# Reshaping a minibinder's interface with Cts2N

The target was Cts2N, a type VI secretion system protein from Enterobacteriaceae. The sequence used may represent one domain of it.

Target sequence: MDITSVVIDVAQDANDNAPVAVDIVAISDPILIAQIQSLSAEQWFNAKPQFLRDAPNALHIWSLELVPGSHFVSETNPLKGLSADAILLFARYRSEGEHRLRLDETTSLHLLLMTNDIALAPEQGR

Starting minibinder, 87 residues: MKLEEIKSPRDAIRYLVEFLSELKKARDEEERREALDFLTKLIKQMKRYDGFSKRDIRRLRKIAEKYGADFGYRGGRYSLVIPREDR

Predicted starting complex, target first:
């Protein structure tokens, strides 16, 4: 896991004014990567308990619930140092959409939780 | 749980303690969702109230930390983020 810092900015009107669940998923099994990498966030959150029961050592998840309008900053990452072949992010919106990002080589994450979808913020010069 | 209009910093403090306590005690997804919805409504109410001192904000942050949550205030924006344990 290469992510060392995380910033999440949540729009004031995100997700129909409801909390947004965000999972950052570190996966070390190629079969699980193939199964999970194409899921929408809705499919991931519905299937998550079964994946955790079936493969507790191949899946590591950092889960957050963010209130609309929130600004989250973390220089610590509970998944830091874990070996992973894929890093996926899912955000549970009520609206339709994949709501998924792949973050395999990301070191500094700046995530925007917009009204109805997620995006990565543009990187700023050093 | 019930949330009324915030009329003092003490109101916000009491509600934050109550709703975070209910979130910690939640036994299923329905109870958890209800507590999160009230926390969301509380944050919205706090944005409409203009009487928080820096000391009030620090106290709210310390309360949130006690429950494992991240509370913040910056430039008129309040934030609340709750880690979830899924194992």
């Amino acid at each position: 896991m290469d992510i060392t810092s995380v910033v999440i900015d949540v729009a004031q009107d995100a997700n129909d004014n409801a909390p947004v669940a965000v999972d950052i998923v570190a996966i070390s099994d190629p079969i699980l990567i193939a199964q999970i990498q194409s899921l929408s966030a809705e499919q991931w959150f519905n299937a998550k308990p079964q994946f955790l029961r079936d493969a507790p050592n191949a899946l590591h998840i950092w889960s957050l619930e963010l209130v609309p309008g929130s600004h989250f900053v973390s220089e610590t990452n509970p998944l830091k140092g874990l070996s992973a072949d894929a890093i996926l992010l899912f955000a549970r919106y009520r609206s339709e959409g994949e709501h998924r990002l792949r973050l395999d080589e990301t070191t500094s994450l700046h995530l925007l939780l917009m009204t109805n979808d997620i995006a990565l913020a543009p990187e700023q010069g050093r | 749980m019930k949330l009324e209009e915030i009329k003092s910093p003490r109101d916000a403090i009491r509600y934050l303690v109550e709703f975070l306590s209910e979130l910690k005690k939640a036994r299923d997804e329905e109870e958890r969702r209800e507590a999160l919805d009230f926390l969301t409504k509380l944050i919205k109410q706090m944005k409409r109230y203009d009487g928080f001192s820096k000391r009030d904000i620090r106290r709210l942050r310390k309360i949130a930390e006690k429950y494992g949550a991240d509370f913040g205030y910056r430039g008129g924006r309040y934030s609340l983020v709750i880690p979830r344990e899924d194992r």

The site centered on target residues Ser63 to Phe72, two strands joined by a short loop. It offered backbone groups for strand pairing, nonpolar side chains at Leu64, Leu66, Val67 and Phe72, and a negative charge at Glu65. The binder paired its second strand with this stretch and laid its second helix over the target's Pro19, Glu65 and Val67.

All structures and binding changes described here were computed, and none was measured experimentally. Each step mutated the parent, meaning the best design so far, and its mutations were carried forward only if predicted binding improved.

## The paired strand and its neighboring helix

P83F was predicted to bind better. In the binder's second strand, Pro83 had only grazed the target's Ser63 and Leu64, whereas Phe83 rested against Leu64 and Phe72. The aromatic ring probably covered nonpolar surface that proline could not reach, and phenylalanine also suits strand geometry better. This variant became the parent.

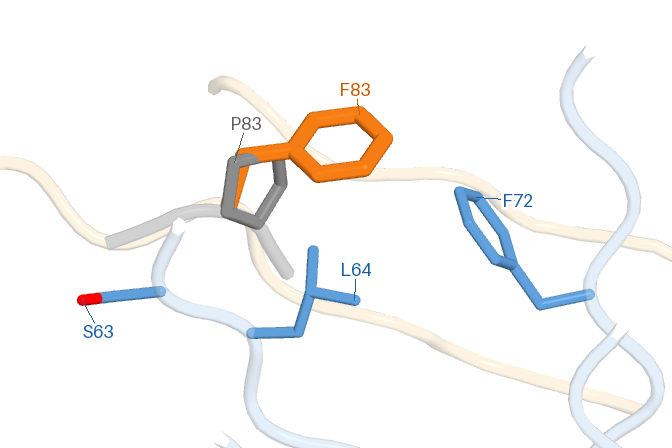
P83F beside target Ser63, Leu64 and Phe72, with the old side chain in gray, the new one in orange and target residues in blue. In every panel, a dashed line is a polar contact in that particular model; the text follows the consensus of the predictions, so the two can differ.

Computed binding went down with R32L. Arg32, in the binder's second helix, had formed a salt bridge with target Glu65, which leucine hardly reached. A new bridge between binder Glu29 and target Arg92 apparently did not make up for removing that positive partner.

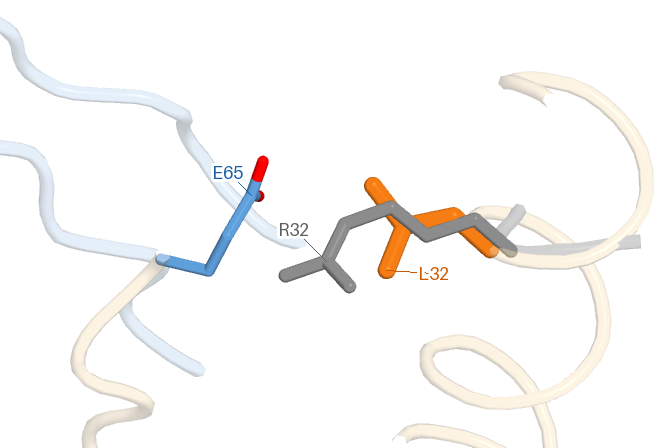
R32L beside target Glu65.

K44E + R77K + L80I + D86A was expected to hurt severely. Binder Ala86 gave up a salt bridge to target Lys48, a hydrogen bond to Ser63 and contact with Leu52, touching Pro78 instead. Binder Lys77 leaned on target His71 but lost arginine's hydrogen bonds to the Gly69 and Ser70 backbone. The binder's Ile80 kept leucine's contacts, and its Glu44 gained a hydrogen bond to target Asn17. The lost polar contacts were plausible causes, although no mutation was isolated.

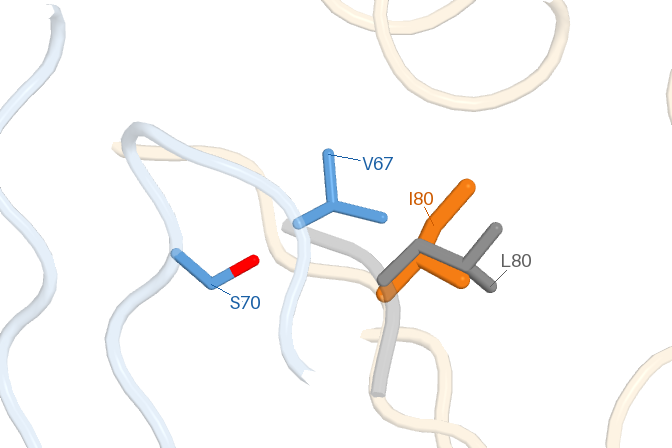
L80I with target Val67 and Ser70.

By the model, K44Y + D70V + S79Y + I82H was far less likely to bind. The variant could not be placed reliably, so its contacts were unknown. In the parent, binder Asp70 had touched target Phe72, while binder Ser79 and Ile82 lay against target Ser70 and Glu65, respectively. Introducing rings at two positions in the paired strand may have disturbed its fit.

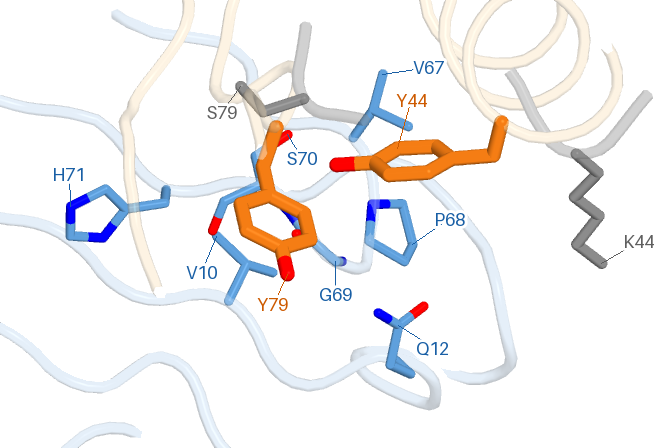
S79Y and K44Y laid onto the parent's pose, near target Val10, Gln12 and Val67 to His71.

## Along the strand from target Ser63 to Ser70

K44M + R84Y was predicted to bind worse. Binder Tyr84 kept the backbone hydrogen bond to target Ser63, but merely rested against Glu65, where arginine had made a salt bridge. In the binder's helix, Met44 found no lasting partner, whereas lysine had brushed target Asn17. Tyrosine may have suited this spot poorly, but the two effects could not be separated.

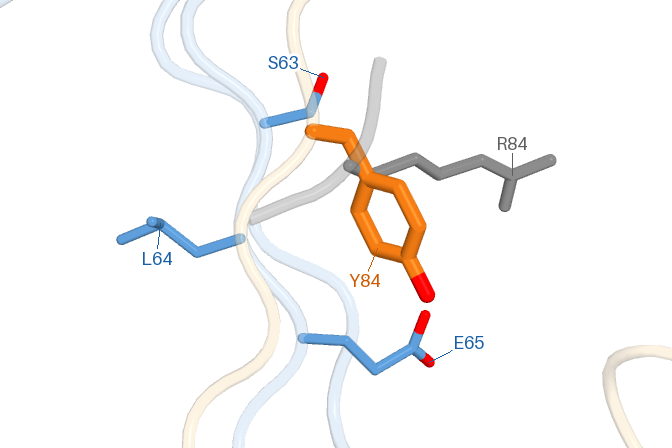
R84Y with target Ser63, Leu64 and Glu65.

L36M + R84Q left computed binding about the same. Binder Gln84 replaced the salt bridge to target Glu65 with a hydrogen bond, and binder Met36 reached from the helix to sit more fully on target Pro19 and Glu65. Either a neutral polar partner sufficed, or a gain offset a loss.

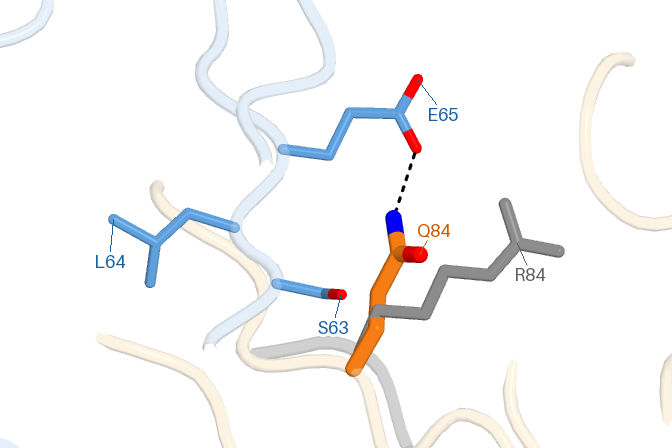
R84Q alongside target Ser63, Leu64 and Glu65.

L80N + V81T was expected to reduce affinity sharply, and no dependable arrangement of the complex emerged. At the center of the binder's strand, Leu80 had covered target Val67 and shared a backbone hydrogen bond with it, while Val81 had nestled among target Leu64, Leu66 and Phe72. The replacements were similar in size but polar. Burying such groups costs them their hydrogen bonds to water, which probably made the pair unsuitable here.

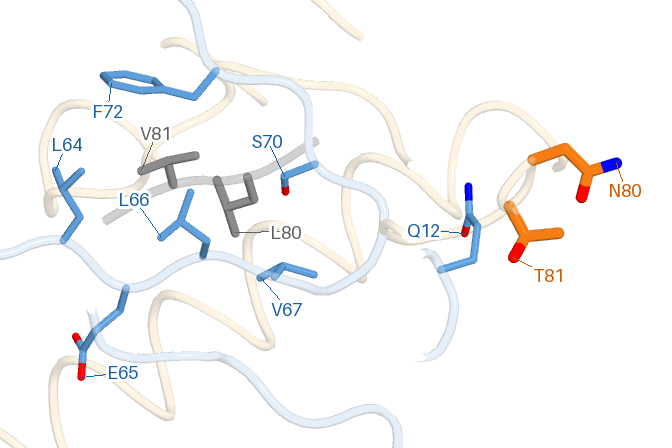
V81T and L80N laid onto the parent's pose, with target residues including Leu64, Leu66, Val67 and Phe72.

K44R made no appreciable difference to predicted binding. Binder Lys44 had only skimmed target Asn17, and arginine held no consistent contact. The swap preserved the charge at a peripheral position, so there was seemingly little to lose.

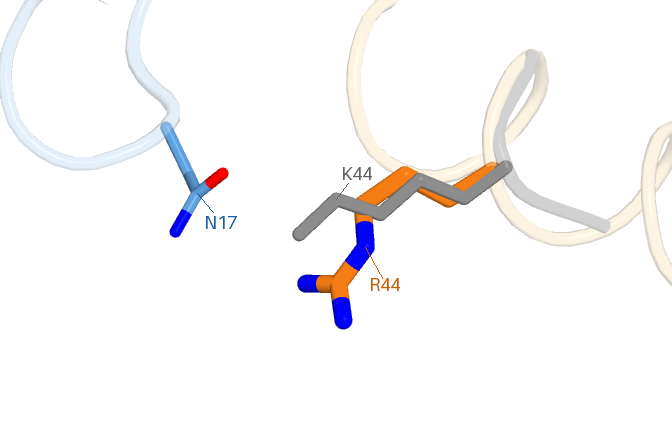
K44R near target Asn17.

Expected affinity also held level with S79G + R84M. Binder Gly79 lost serine's hydrogen bond to the target's His71 backbone. Binder Met84 gave up the salt bridge but lay along target Ser63, Leu64 and Glu65, with backbone pairing intact. Neither lost interaction appeared indispensable, although the added packing and a new bridge from binder Glu29 to target Arg92 may have compensated.

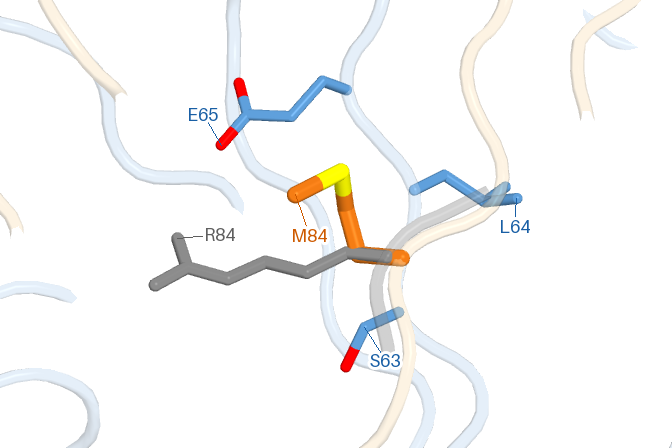
R84M with target Ser63, Leu64 and Glu65.

## The target's Pro68 loop and the surroundings of Glu65

Computed binding went up with K47R + L60M. Binder Arg47, in the second helix, kept lysine's hydrogen bond to target Gln12, added one to the Pro68 backbone and settled against Gly69. Arginine's broad tip can donate several hydrogen bonds, which suits a loop with exposed carbonyls. Position 60, in the binder's third helix, had no regular target contact before or after, making K47R the likelier, though unproven, contributor. Both mutations entered the parent.

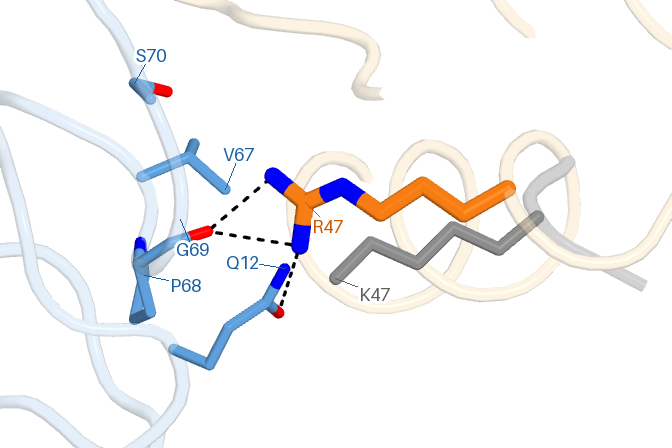
K47R with target Gln12 and Val67 to Ser70.

R84E was predicted to bind worse. Binder Glu84 preserved the backbone pairing with target Ser63 but placed a negative charge next to Glu65. Since neutral glutamine and methionine had been tolerated in earlier combinations, repulsion was a better explanation than the missing salt bridge alone.

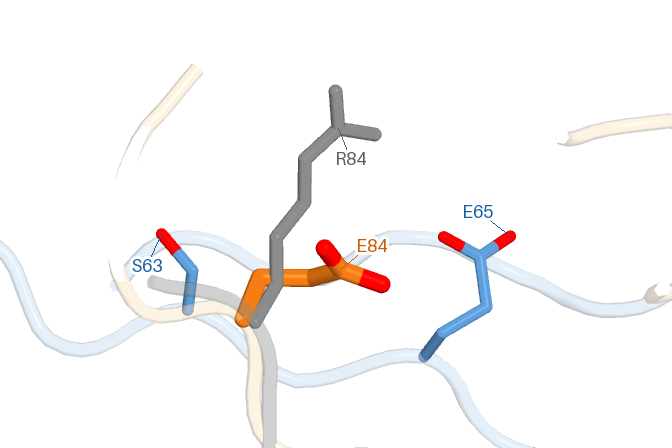
R84E beside target Ser63 and Glu65.

With E4R + I82V, predicted affinity was essentially unchanged. Binder position 4, in a loop, did not engage the target with either charge. Binder Val82 retained the hydrogen bond to the backbone of target Glu65. That bond used only main-chain atoms, so a smaller strand-favoring residue could presumably serve equally well.

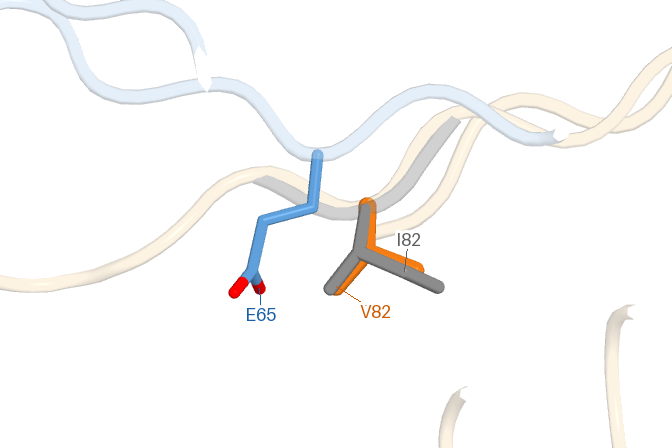
I82V beside target Glu65.

L36Y + I82V + D86E + R87T was expected to hurt. Binder Tyr36 spread over target Pro19, Glu65 and Val67 and hydrogen-bonded to Glu65. In the binder's tail, Glu86 kept the salt bridge to target Lys48 but lost the hydrogen bond to Ser63, while Thr87 just reached target Leu52. With so much retained or added, the contacts did not clearly explain the decline.

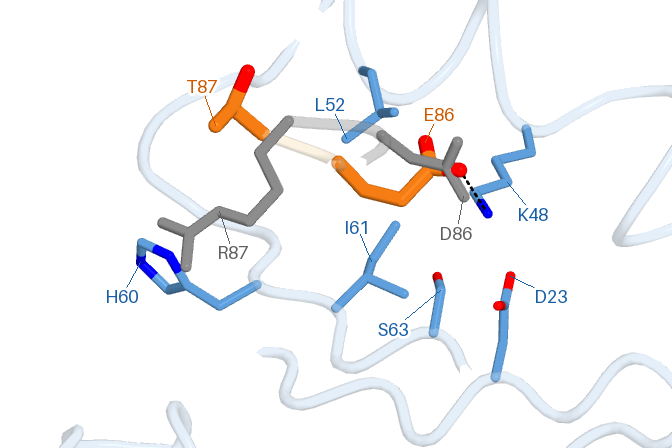
D86E and R87T among target residues including Asp23, Lys48, Leu52 and Ser63.

Computed binding fell steeply with L36H + T40P + I82L + R87K. Binder Pro40 lost threonine's contact with target Val67, the binder shifted, and its Arg47 let go of target Gln12, Pro68 and Gly69. Binder His36 touched target Pro19 and Val67, while the binder's Leu82 stayed paired and its Lys87 stayed free. Proline lacks the backbone hydrogen that a helix needs, so distortion of the second helix was a reasonable suspect among the four changes.

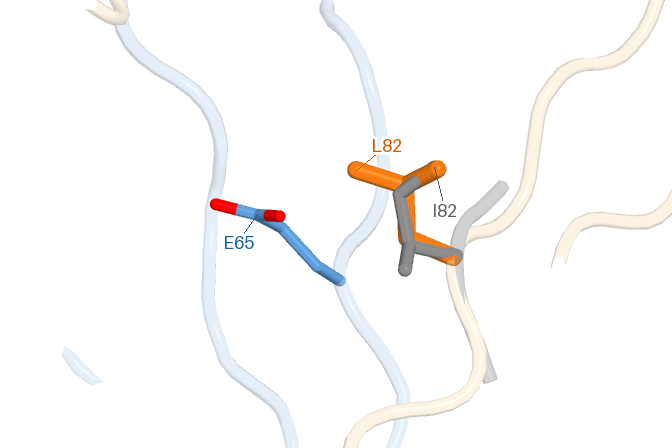
I82L beside target Glu65.

## The rim of the interface

D37N + K44M + G75K + R87Q was expected to enhance affinity. In a binder loop where glycine had made no lasting contact, Lys75 formed a salt bridge with target Asp9 and lay against His71. Binder Met44 now met target Pro68, and binder Asn37 grazed target Pro19. The binder's Gln87 remained unengaged, and its Arg47 lost the hydrogen bond to target Gln12. The new contacts plausibly helped by widening the interface, though none could be credited alone, and K44M had earlier been part of an unfavorable pair. All four mutations were carried forward.

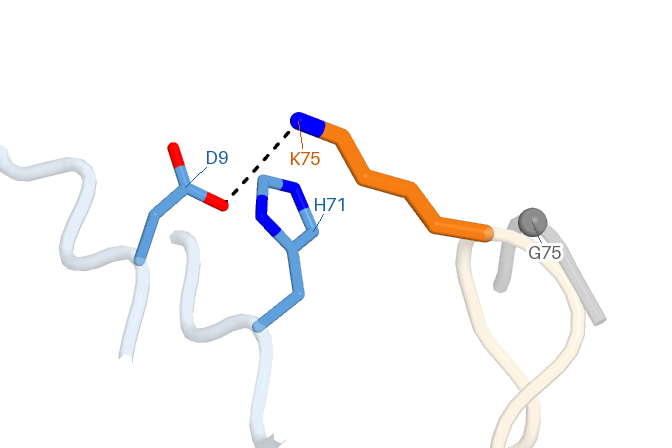
G75K with target Asp9 and His71.

S8N + L36F + R84E + D86N was predicted to bind far worse. Binder Glu84 again faced target Glu65, and binder Asn86 exchanged the salt bridge to target Lys48 for a hydrogen bond to Ser63. The binder's Phe36 gained packing against target Pro19 and Glu65, while its Asn8 stayed out of contact. The two charge changes probably compounded each other, though only R84E had been tested alone.

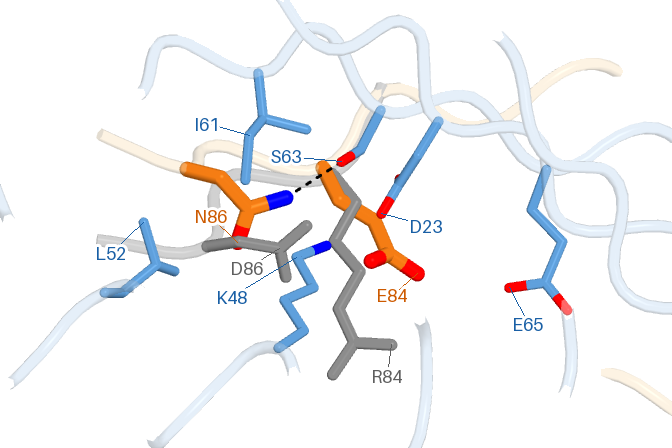
R84E and D86N with target residues including Lys48, Ser63 and Glu65.

R47M made binding less likely, by the model. Binder Met47 touched target Gln12 but lost the hydrogen bond to the Pro68 backbone and the contact with Gly69. The binder's Lys75 also parted from target Asp9 and His71, and its Arg74 lost a hydrogen bond to the His71 backbone. Methionine's side chain cannot donate a hydrogen bond, and these wider losses suggested that arginine had also steadied the neighboring rim.

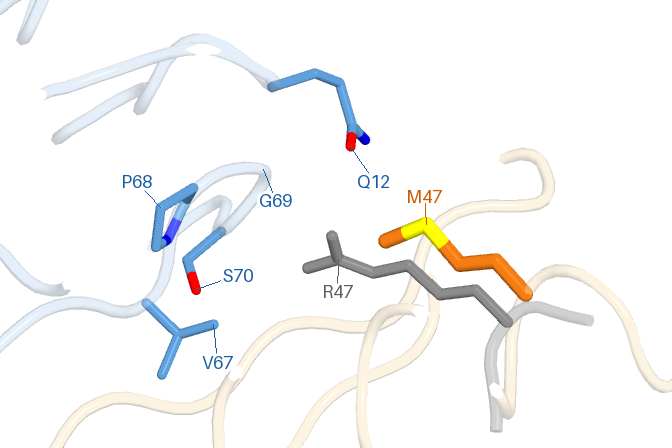
R47M with target Gln12 and Val67 to Ser70.

## The whole interface

The best design combined D37N + K44M + K47R + L60M + G75K + P83F + R87Q and was predicted to bind far better than the starting design.

Final sequence: MKLEEIKSPRDAIRYLVEFLSELKKARDEEERREALNFLTKLIMQMRRYDGFSKRDIRRMRKIAEKYGADFGYRKGRYSLVIFREDQ

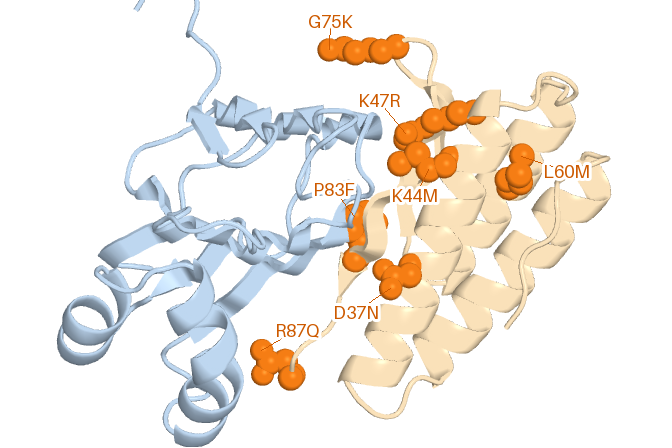
The final complex, with the target in pale blue, the binder in pale orange and side chains that differ from the start as orange spheres.

The predictions favored a binder strand paired through positions 80, 82 and 84 with the backbone of target Val67, Glu65 and Ser63. Its preferred central side chains were nonpolar: Leu80 over target Val67, and Val81 and Phe83 on the patch around target Leu64 and Phe72. The binder's helix added Thr40 and Ile43 against target Val67.

Around this core, the favored binder residues were polar or charged: Arg32 near target Glu65, Arg47 at the target's Pro68 backbone and, on evidence from combined mutations, Lys75 near target Asp9 and Asp86 near target Lys48. Binder position 84 suited arginine and tolerated glutamine or methionine in combinations, while no variant with a new residue at binder position 36 improved computed binding.

The predictions argued against an acidic side chain at binder position 84 and nonpolar replacements for its Arg32 or Arg47. Less directly, they also disfavored polar residues at binder positions 80 and 81, added rings at 79 and 82, and proline within the contacting helix.